# Recognition of a DUF982 protein by a nanobody

The target was a DUF982 domain-containing protein from the Rhizobium/Agrobacterium group, or possibly a single domain of it, and the binder was a nanobody of 120 residues. All structures and outcomes described here were predicted by computation, and none was checked by experiment.

Target sequence: MIRDAVVRVSADLNWNEPVSAVSRGLVLVTINGPAEAFDFLSNEWPARQGLIFEDARKAAMDALQGASRPADARSAFITACEDAGCLVRQIASR

Starting design: QVQLQESGGGLVQAGGSLRLSCAASGRTSSLDMYAWFRQTPGKEREFVAAINLDDGKTLYADSVKGRLTISRGNAKNTVSLQMNVLKPDDTAVYYCAAGKAGSTIRFGYWGQGTQVTVSS

Here is the predicted structure of the unmutated complex.
Amino acid sequence: MIRDAVVRVSADLNWNEPVSAVSRGLVLVTINGPAEAFDFLSNEWPARQGLIFEDARKAAMDALQGASRPADARSAFITACEDAGCLVRQIASR
Amino acid sequence: QVQLQESGGGLVQAGGSLRLSCAASGRTSSLDMYAWFRQTPGKEREFVAAINLDDGKTLYADSVKGRLTISRGNAKNTVSLQMNVLKPDDTAVYYCAAGKAGSTIRFGYWGQGTQVTVSS
């Protein structure tokens, strides 16, 4: 099975603001767009794989295939991380 | 070889405060990211906060809600965790961890932990 459809989409789909999360291995990961989000959901997910997880994984794949906007994938990914308790917030200087 | 030593844990009443400290010694020149994790019995170790000692940038678990603050310590290669308005749910062993900053941050060094107990 080839995963080229997942990874052939370039950084053009990347989000203006990345999302940070904690993997099941206690690794802090910066996720820059739908491709990295799909990989994190598929390979690094630290929690149960329920409906919110599956919606986020589908949204990331849909964005990679041009079936939805990258922003929709970002929102779904954040929601899944919040539900799983793995979302990390960066404190930016103002 | 790097050694991390936590201090400042103890027993405190709900609503109280504690300040944890972690000092790194040994070959620390390649380490710039320092973090606190915590673990309650029967649960997985969870991320609390991290700081990059080179640029001062901080990261927090979404669940911390601003009560816990990571900062540089007073001495070189030292970090602190200020814990305010403590709740019984904050009871845990708190671990210091260290690694190198980047888009993926793996924590290769861990302290032995310091117990924080918050009584109601």
């Amino acid at each position: 099975m080839i995963r080229d459809a997942v990874v052939r989409v370039s950084a053009d789909l990347n989000w203006n603001e990345p999302v940070s999360a904690v993997s099941r291995g206690l690794v802090l990961v910066t996720i820059n767009g739908p491709a990295e989000a799909f990989d994190f959901l598929s390979n690094e997910w630290p929690a149960r794989q329920g409906l919110i997880f599956e919606d986020a994984r589908k949204a990331a794949m849909d964005a990679l295939q041009g079936a939805s906007r990258p922003a929709d994938a970002r929102s779904a990914f954040i929601t899944a991380c919040e539900d799983a308790g793995c979302l990390v917030r960066q404190i930016a200087s103002r | 070889q790097v050694q991390l030593q936590e201090s400042g844990g103890g027993l405190v009443q709900a609503g109280g405060s504690l300040r944890l400290s972690c000092a790194a010694s040994g070959r620390t020149s390649s380490l710039d990211m320092y973090a606190w994790f915590r673990q309650t019995p029967g649960k997985e170790r969870e991320f609390v906060a991290a700081i990059n000692l080179d640029d001062g940038k901080t990261l927090y678990a979404d669940s911390v809600k601003g009560r816990l603050t990571i900062s540089r310590g007073n001495a070189k290669n030292t970090v602190s965790l200020q814990m305010n308005v403590l709740k019984p749910d904050d009871t845990a062993v708190y671990y210091c961890a260290a690694g190198k900053a980047g888009s993926t941050i793996r924590f290769g060094y861990w302290g032995q932990g310091t117990q924080v107990t918050v009584s109601s």

Residues are numbered sequentially along each chain, without an antibody numbering scheme.

The starting design lay against two stretches of the target. Its CDR3 loop ran beside the target strand from L26 to T30, with backbone hydrogen bonds from binder S103 to target T30 and from binder I105 to target L28. Side chains covered the same strand: the binder's I105 and F107 rested on L28, its R106 on V27, and its framework residues F37, R45 and W110 on L26.

Along the second stretch, CDR2 residue T58 and framework residues Y60 and D62 paired their backbones with target I91, R89 and L87, respectively. Binder D62 also formed a salt bridge with target R89, while lying near the like charge of target E82. Binder L59 leaned on target V88 and Q90, and framework residue F47 spanned the two stretches by touching target V22, L28 and V88.

Each variant was made from the best design so far, called the parent sequence, and compared with it.

## F107Y

Computed binding went down sharply with F107Y in CDR3. The phenylalanine had rested against target L28, whereas the tyrosine variant could not be placed reliably on the target. The two side chains differ by only a hydroxyl, so this position may have had little tolerance for added polarity or length.

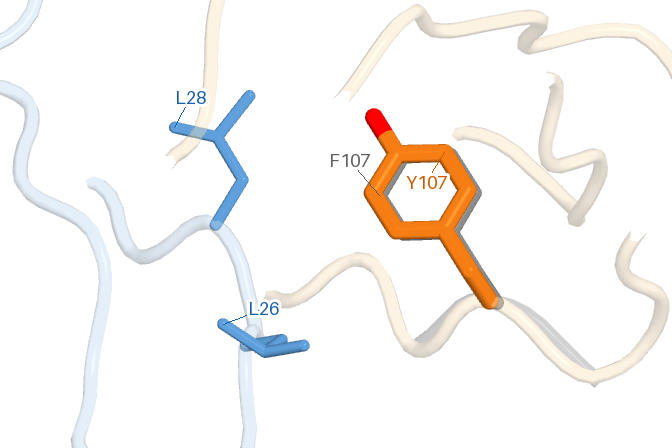
Binder edit F107Y is shown beside target L26 and L28, with the old side chain in gray, the new one in orange and the target's residues in blue. The close-ups each come from a single predicted structure, whose polar contacts are dashed; the description keeps to bonds found in a majority of the models.

## F107I

The variant carrying F107I ranked far worse than the parent sequence. Replacing the ring that had touched target L28 again left no dependable binding geometry. Because isoleucine is strongly hydrophobic, nonpolar character alone was apparently not enough here.

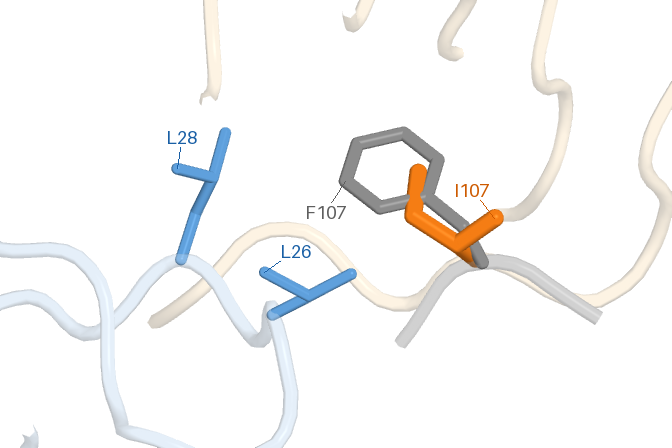
F107I is shown near target L26 and L28, with the variant laid onto the pose of the parent sequence.

## L59I

In CDR2, L59I brought a large drop in computed binding. Leucine had reached both V88 and Q90 of the target, while isoleucine kept only V88. Isoleucine branches next to the backbone, and that shape may have fitted poorly between binder T58 and Y60, whose backbones both bonded to the target.

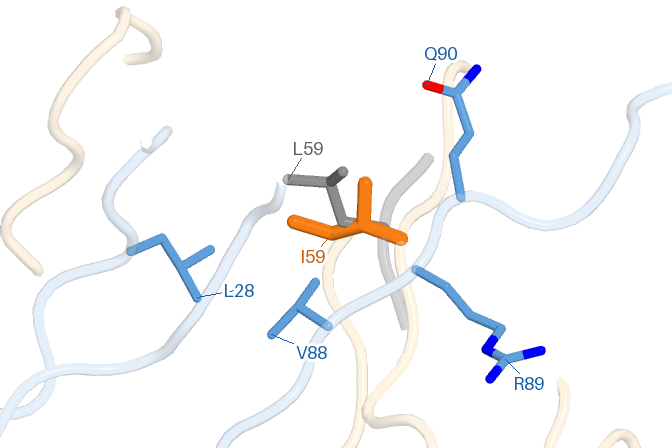
L59I is shown with target L28, V88, R89 and Q90.

## S103G

The CDR3 edit S103G left computed binding about the same, and the parent sequence was retained. Glycine made the same backbone hydrogen bond with target T30 as serine had. Such a bond needs no side chain, and the serine hydroxyl seemed to have contributed little.

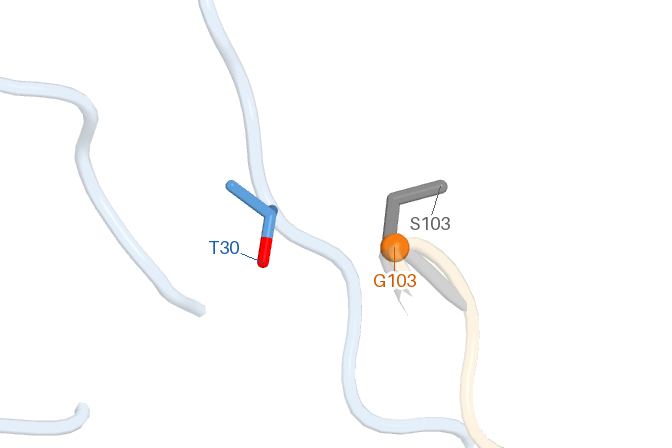
S103G is shown next to target T30.

## K57H

With K57H in CDR2, the variant ranked about level with the parent sequence and was not adopted. Lysine had only grazed target Q90, and histidine made an equally faint contact with target S93. Neither was closely engaged, which probably explained why giving up the lysine's charge mattered so little.

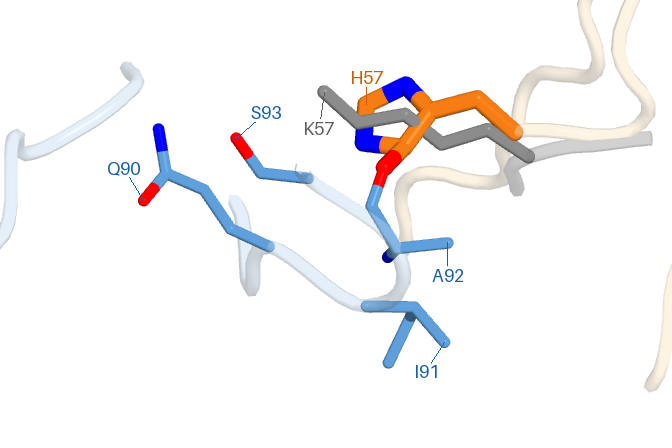
K57H is shown alongside target Q90, I91, A92 and S93.

## K57R

K57R, which preserved the positive charge, also made no appreciable difference to computed binding. Arginine brushed target Q90 much as lysine had. Elsewhere, binder K65 came near the like charge of target R89, at no evident net cost. Lysine stayed at position 57.

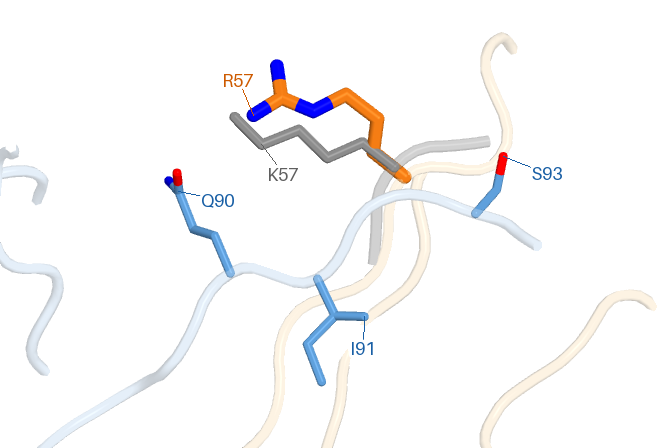
K57R is shown with target Q90, I91 and S93.

## R106Y

The CDR3 variant R106Y ranked worse. Arginine had lain against target V27, but tyrosine scarcely reached it, and a new contact between binder L59 and target L28 did not make up the difference. The flexible hydrocarbon stem of arginine can settle on a nonpolar surface while its charged tip stays in water, an arrangement that a rigid ring may have been unable to copy.

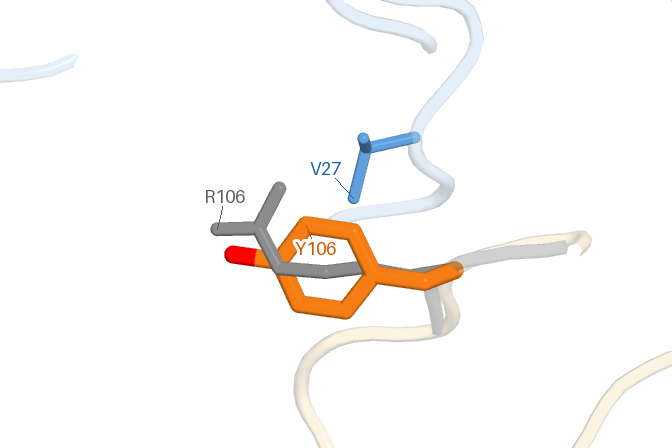
R106Y is shown beside target V27.

## F107N

Placing a small polar amide in CDR3 through F107N sent computed binding far down. Where phenylalanine had covered target L28, no contacts could be assigned to asparagine, because the position of the whole binder became uncertain. The edit removed both bulk and hydrophobic surface, and either loss could have mattered.

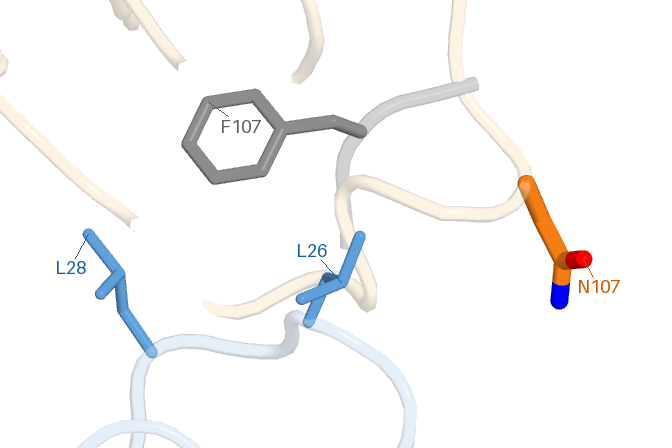
F107N is shown with target L26 and L28, the variant being superimposed on the pose of the parent sequence.

## S103F

Computed binding went down with S103F. The backbone hydrogen bond to target T30 disappeared, and phenylalanine made only glancing contacts with target L28, V29, T30 and N32. Since glycine had kept both the bond and the ranking, a plausible reading was that the bulky ring pulled this part of CDR3 out of alignment without finding a surface of its own.

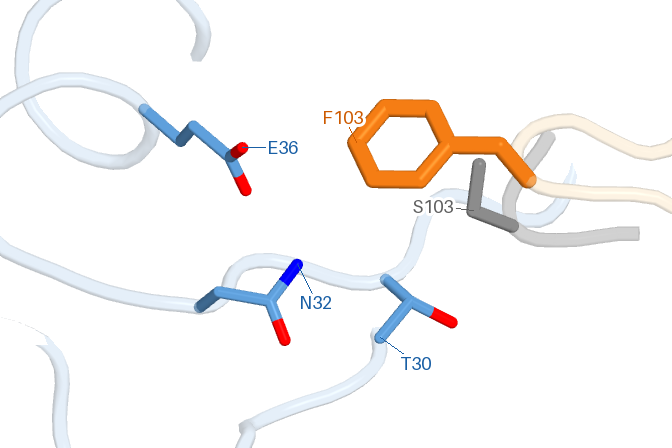
S103F is shown among target T30, N32 and E36.

## F107L

F107L ranked far below the parent sequence. Leucine is often a reasonable substitute for phenylalanine, being nonpolar and branched at the same carbon. Here, however, exchanging the ring on target L28 for leucine gave no trustworthy model of the complex, which suggested that the ring's size or flatness was needed.

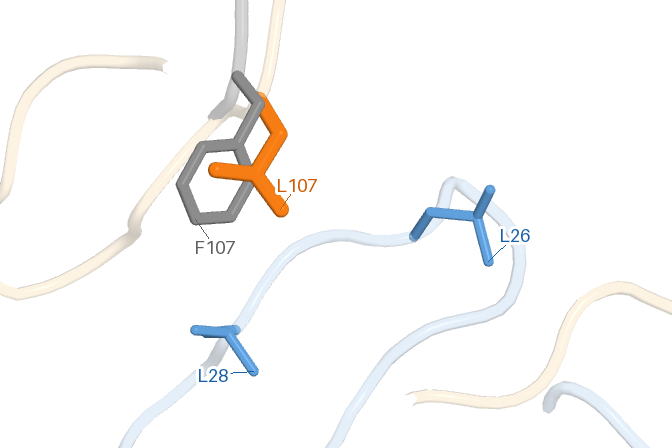
F107L is shown near target L26 and L28.

## F107H

The edit F107H likewise lowered computed binding by a wide margin. Histidine offered a flat aromatic ring in place of the one that had met target L28, but a smaller and more polar one, and the variant had no well-defined placement. Taken with the tyrosine, isoleucine, asparagine and leucine variants, this pointed to a need for both the shape and the nonpolar character of phenylalanine.

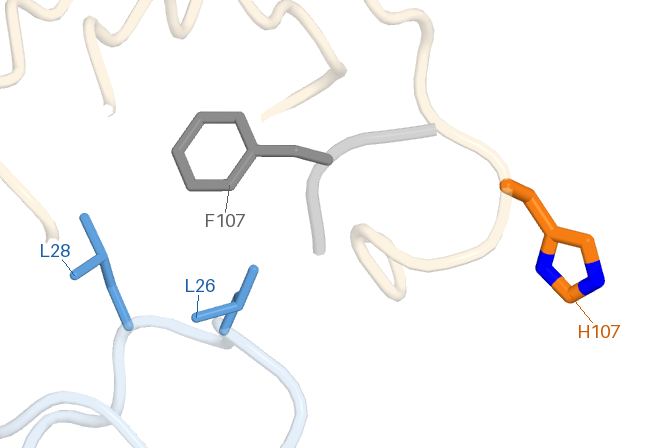
F107H is shown beside target L26 and L28, with the variant overlaid on the pose of the parent sequence.

## L59S

The CDR2 variant L59S ranked about the same as the parent sequence and was not carried forward. Leucine's packing against target V88 and Q90 gave way to light touches on V88, R89 and Q90, and binder F47 and F107 both lost their packing against target L28. The contacts did not explain why these losses were tolerated. They did make it unlikely that L59I had suffered merely from losing Q90, leaving the shape of isoleucine as a possible cause.

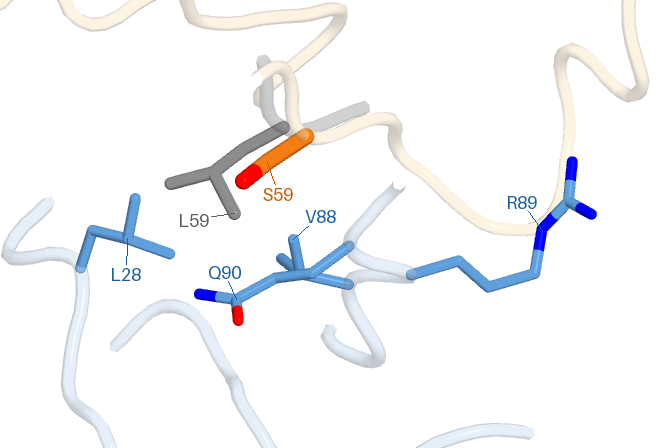
L59S is shown with target L28, V88, R89 and Q90.

## I105V

Computed binding went up with I105V in CDR3, and this variant became the parent sequence. Valine, one carbon smaller than isoleucine, kept both the backbone hydrogen bond and the side-chain contact with target L28. The neighbors of L28 changed, as binder L59 came into contact and binder F47 withdrew. The smaller side chain may have let the binder settle more comfortably around this leucine, although the contacts did not establish a cause.

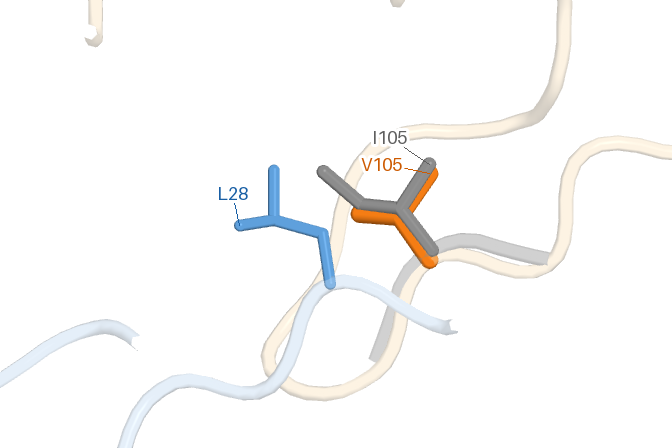
I105V is shown against target L28.

## S103G in the presence of V105

When S103G was made in the parent sequence containing V105, computed binding was again essentially unchanged. The backbone hydrogen bond with target T30 persisted, so the serine side chain appeared dispensable in both backgrounds. The glycine was not kept.

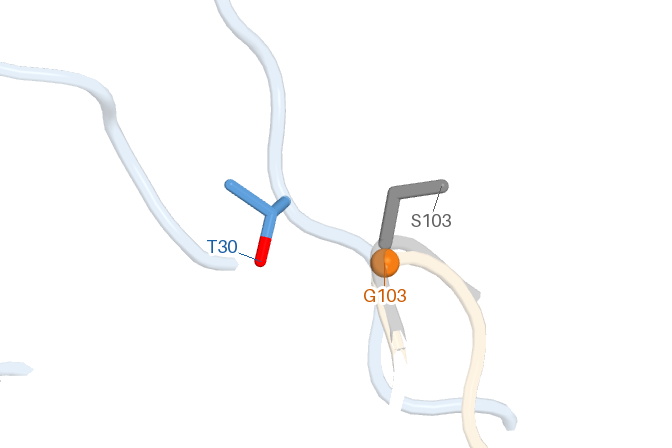
S103G is shown with target T30.

## R106F

R106F ranked worse than the parent sequence. Unlike tyrosine, phenylalanine maintained the packing that arginine had made against target V27, so loss of that contact could not account for both results. Both edits had exchanged a flexible, charged side chain for a neutral ring, and the charge or the flexibility may have been what counted.

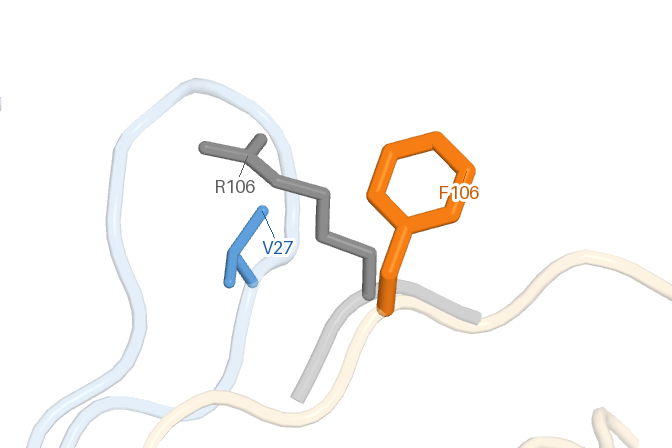
R106F is shown next to target V27.

## S103K

The variant with S103K ranked better, and lysine joined V105 in the parent sequence. It preserved the backbone pairing with target T30, added a further hydrogen bond to that residue's backbone, and formed a salt bridge with E36 in a target helix. Lysine is long and slender, which probably allowed it to reach an acidic group beyond the range of serine without the disruption seen with phenylalanine.

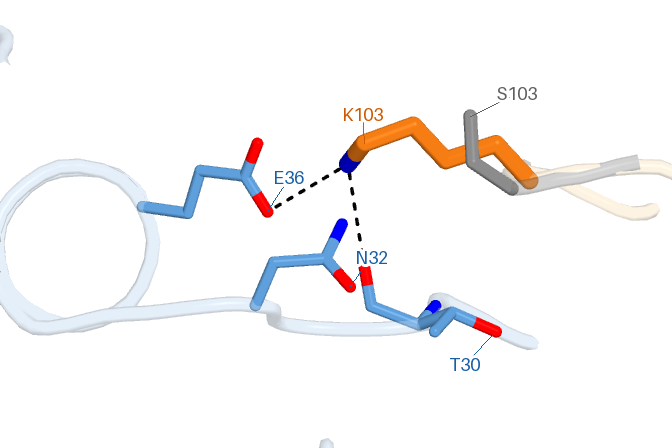
S103K is shown with target T30, N32 and E36.

## T104R

At the adjacent CDR3 position, T104R raised computed binding and was carried forward with K103 and V105. Threonine had rested on target V29. Arginine kept that contact, extended across target V27 and formed a salt bridge with E44 in a target loop. Its nonpolar stem suited the valines and its charged tip suited the glutamate, so the gain may have come from either part or from both.

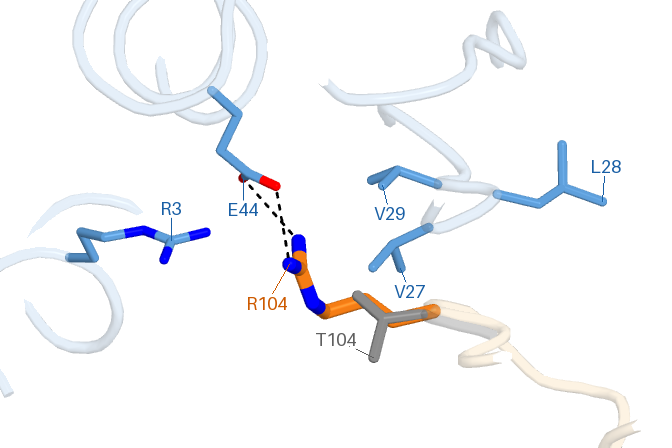
T104R is shown among target R3, V27, L28, V29 and E44.

## V105L

Computed binding went down with V105L, so valine was retained. Leucine made the same backbone hydrogen bond with target L28 and also lay against its side chain, leaving no obvious explanation in the contacts. Valine had now outranked both isoleucine and leucine, in different backgrounds, which was consistent with a site best filled by a compact side chain.

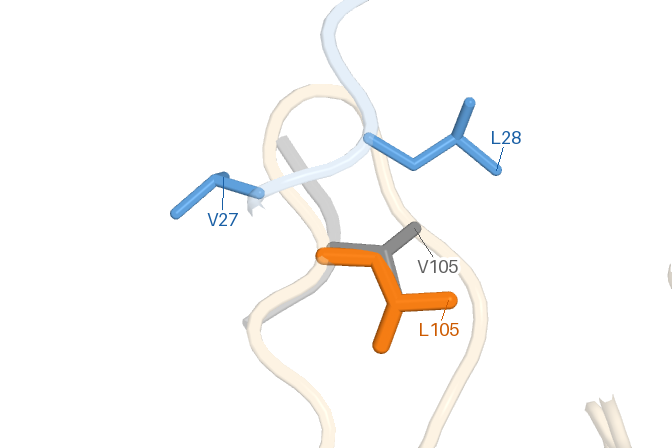
V105L is shown beside target V27 and L28.

## The design with S103K+T104R+I105V

The best design overall carried S103K+T104R+I105V, at consecutive positions of CDR3. It ranked far better than the starting design, and its interface was predicted with confidence.

Final sequence: QVQLQESGGGLVQAGGSLRLSCAASGRTSSLDMYAWFRQTPGKEREFVAAINLDDGKTLYADSVKGRLTISRGNAKNTVSLQMNVLKPDDTAVYYCAAGKAGKRVRFGYWGQGTQVTVSS

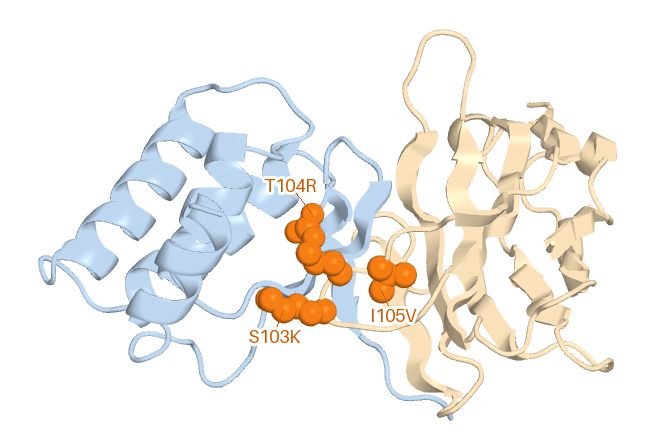
The whole final complex is shown with the target in pale blue, the binder in pale orange and the side chains of S103K+T104R+I105V as orange spheres.

## What the predictions favored for this target

The predictions favored a binder that paired its backbone with two stretches of the target and covered their nonpolar side chains. Binder positions 103 and 105 bonded to target T30 and L28, while T58, Y60 and D62 followed the target from I91 to L87. Binder F37, R45 and W110 gathered around target L26, and binder F47 covered target V22 and V88. These framework residues and T58 were never edited, so their importance was inferred from structure alone.

Within CDR3, the preferred side chains were long and positively charged at 103 and 104, where lysine reached target E36 and arginine reached target E44, and compact and nonpolar at 105, where valine met target L28. Arginine was favored at 106, over target V27. Phenylalanine was strongly favored at 107, although it was not among the final design's packing contacts and may have served partly to support the shape of the loop.

The edits to avoid, on these predictions, were any of the tested replacements of binder F107, phenylalanine at 103, phenylalanine or tyrosine at 106, leucine at 105 and isoleucine at 59. Histidine or arginine at 57, serine at 59 and glycine at 103 were tolerated without benefit. The gains in computed binding came from edits that kept the backbone pairing intact while trimming the side chain at target L28 or extending a positive charge toward a nearby target glutamate.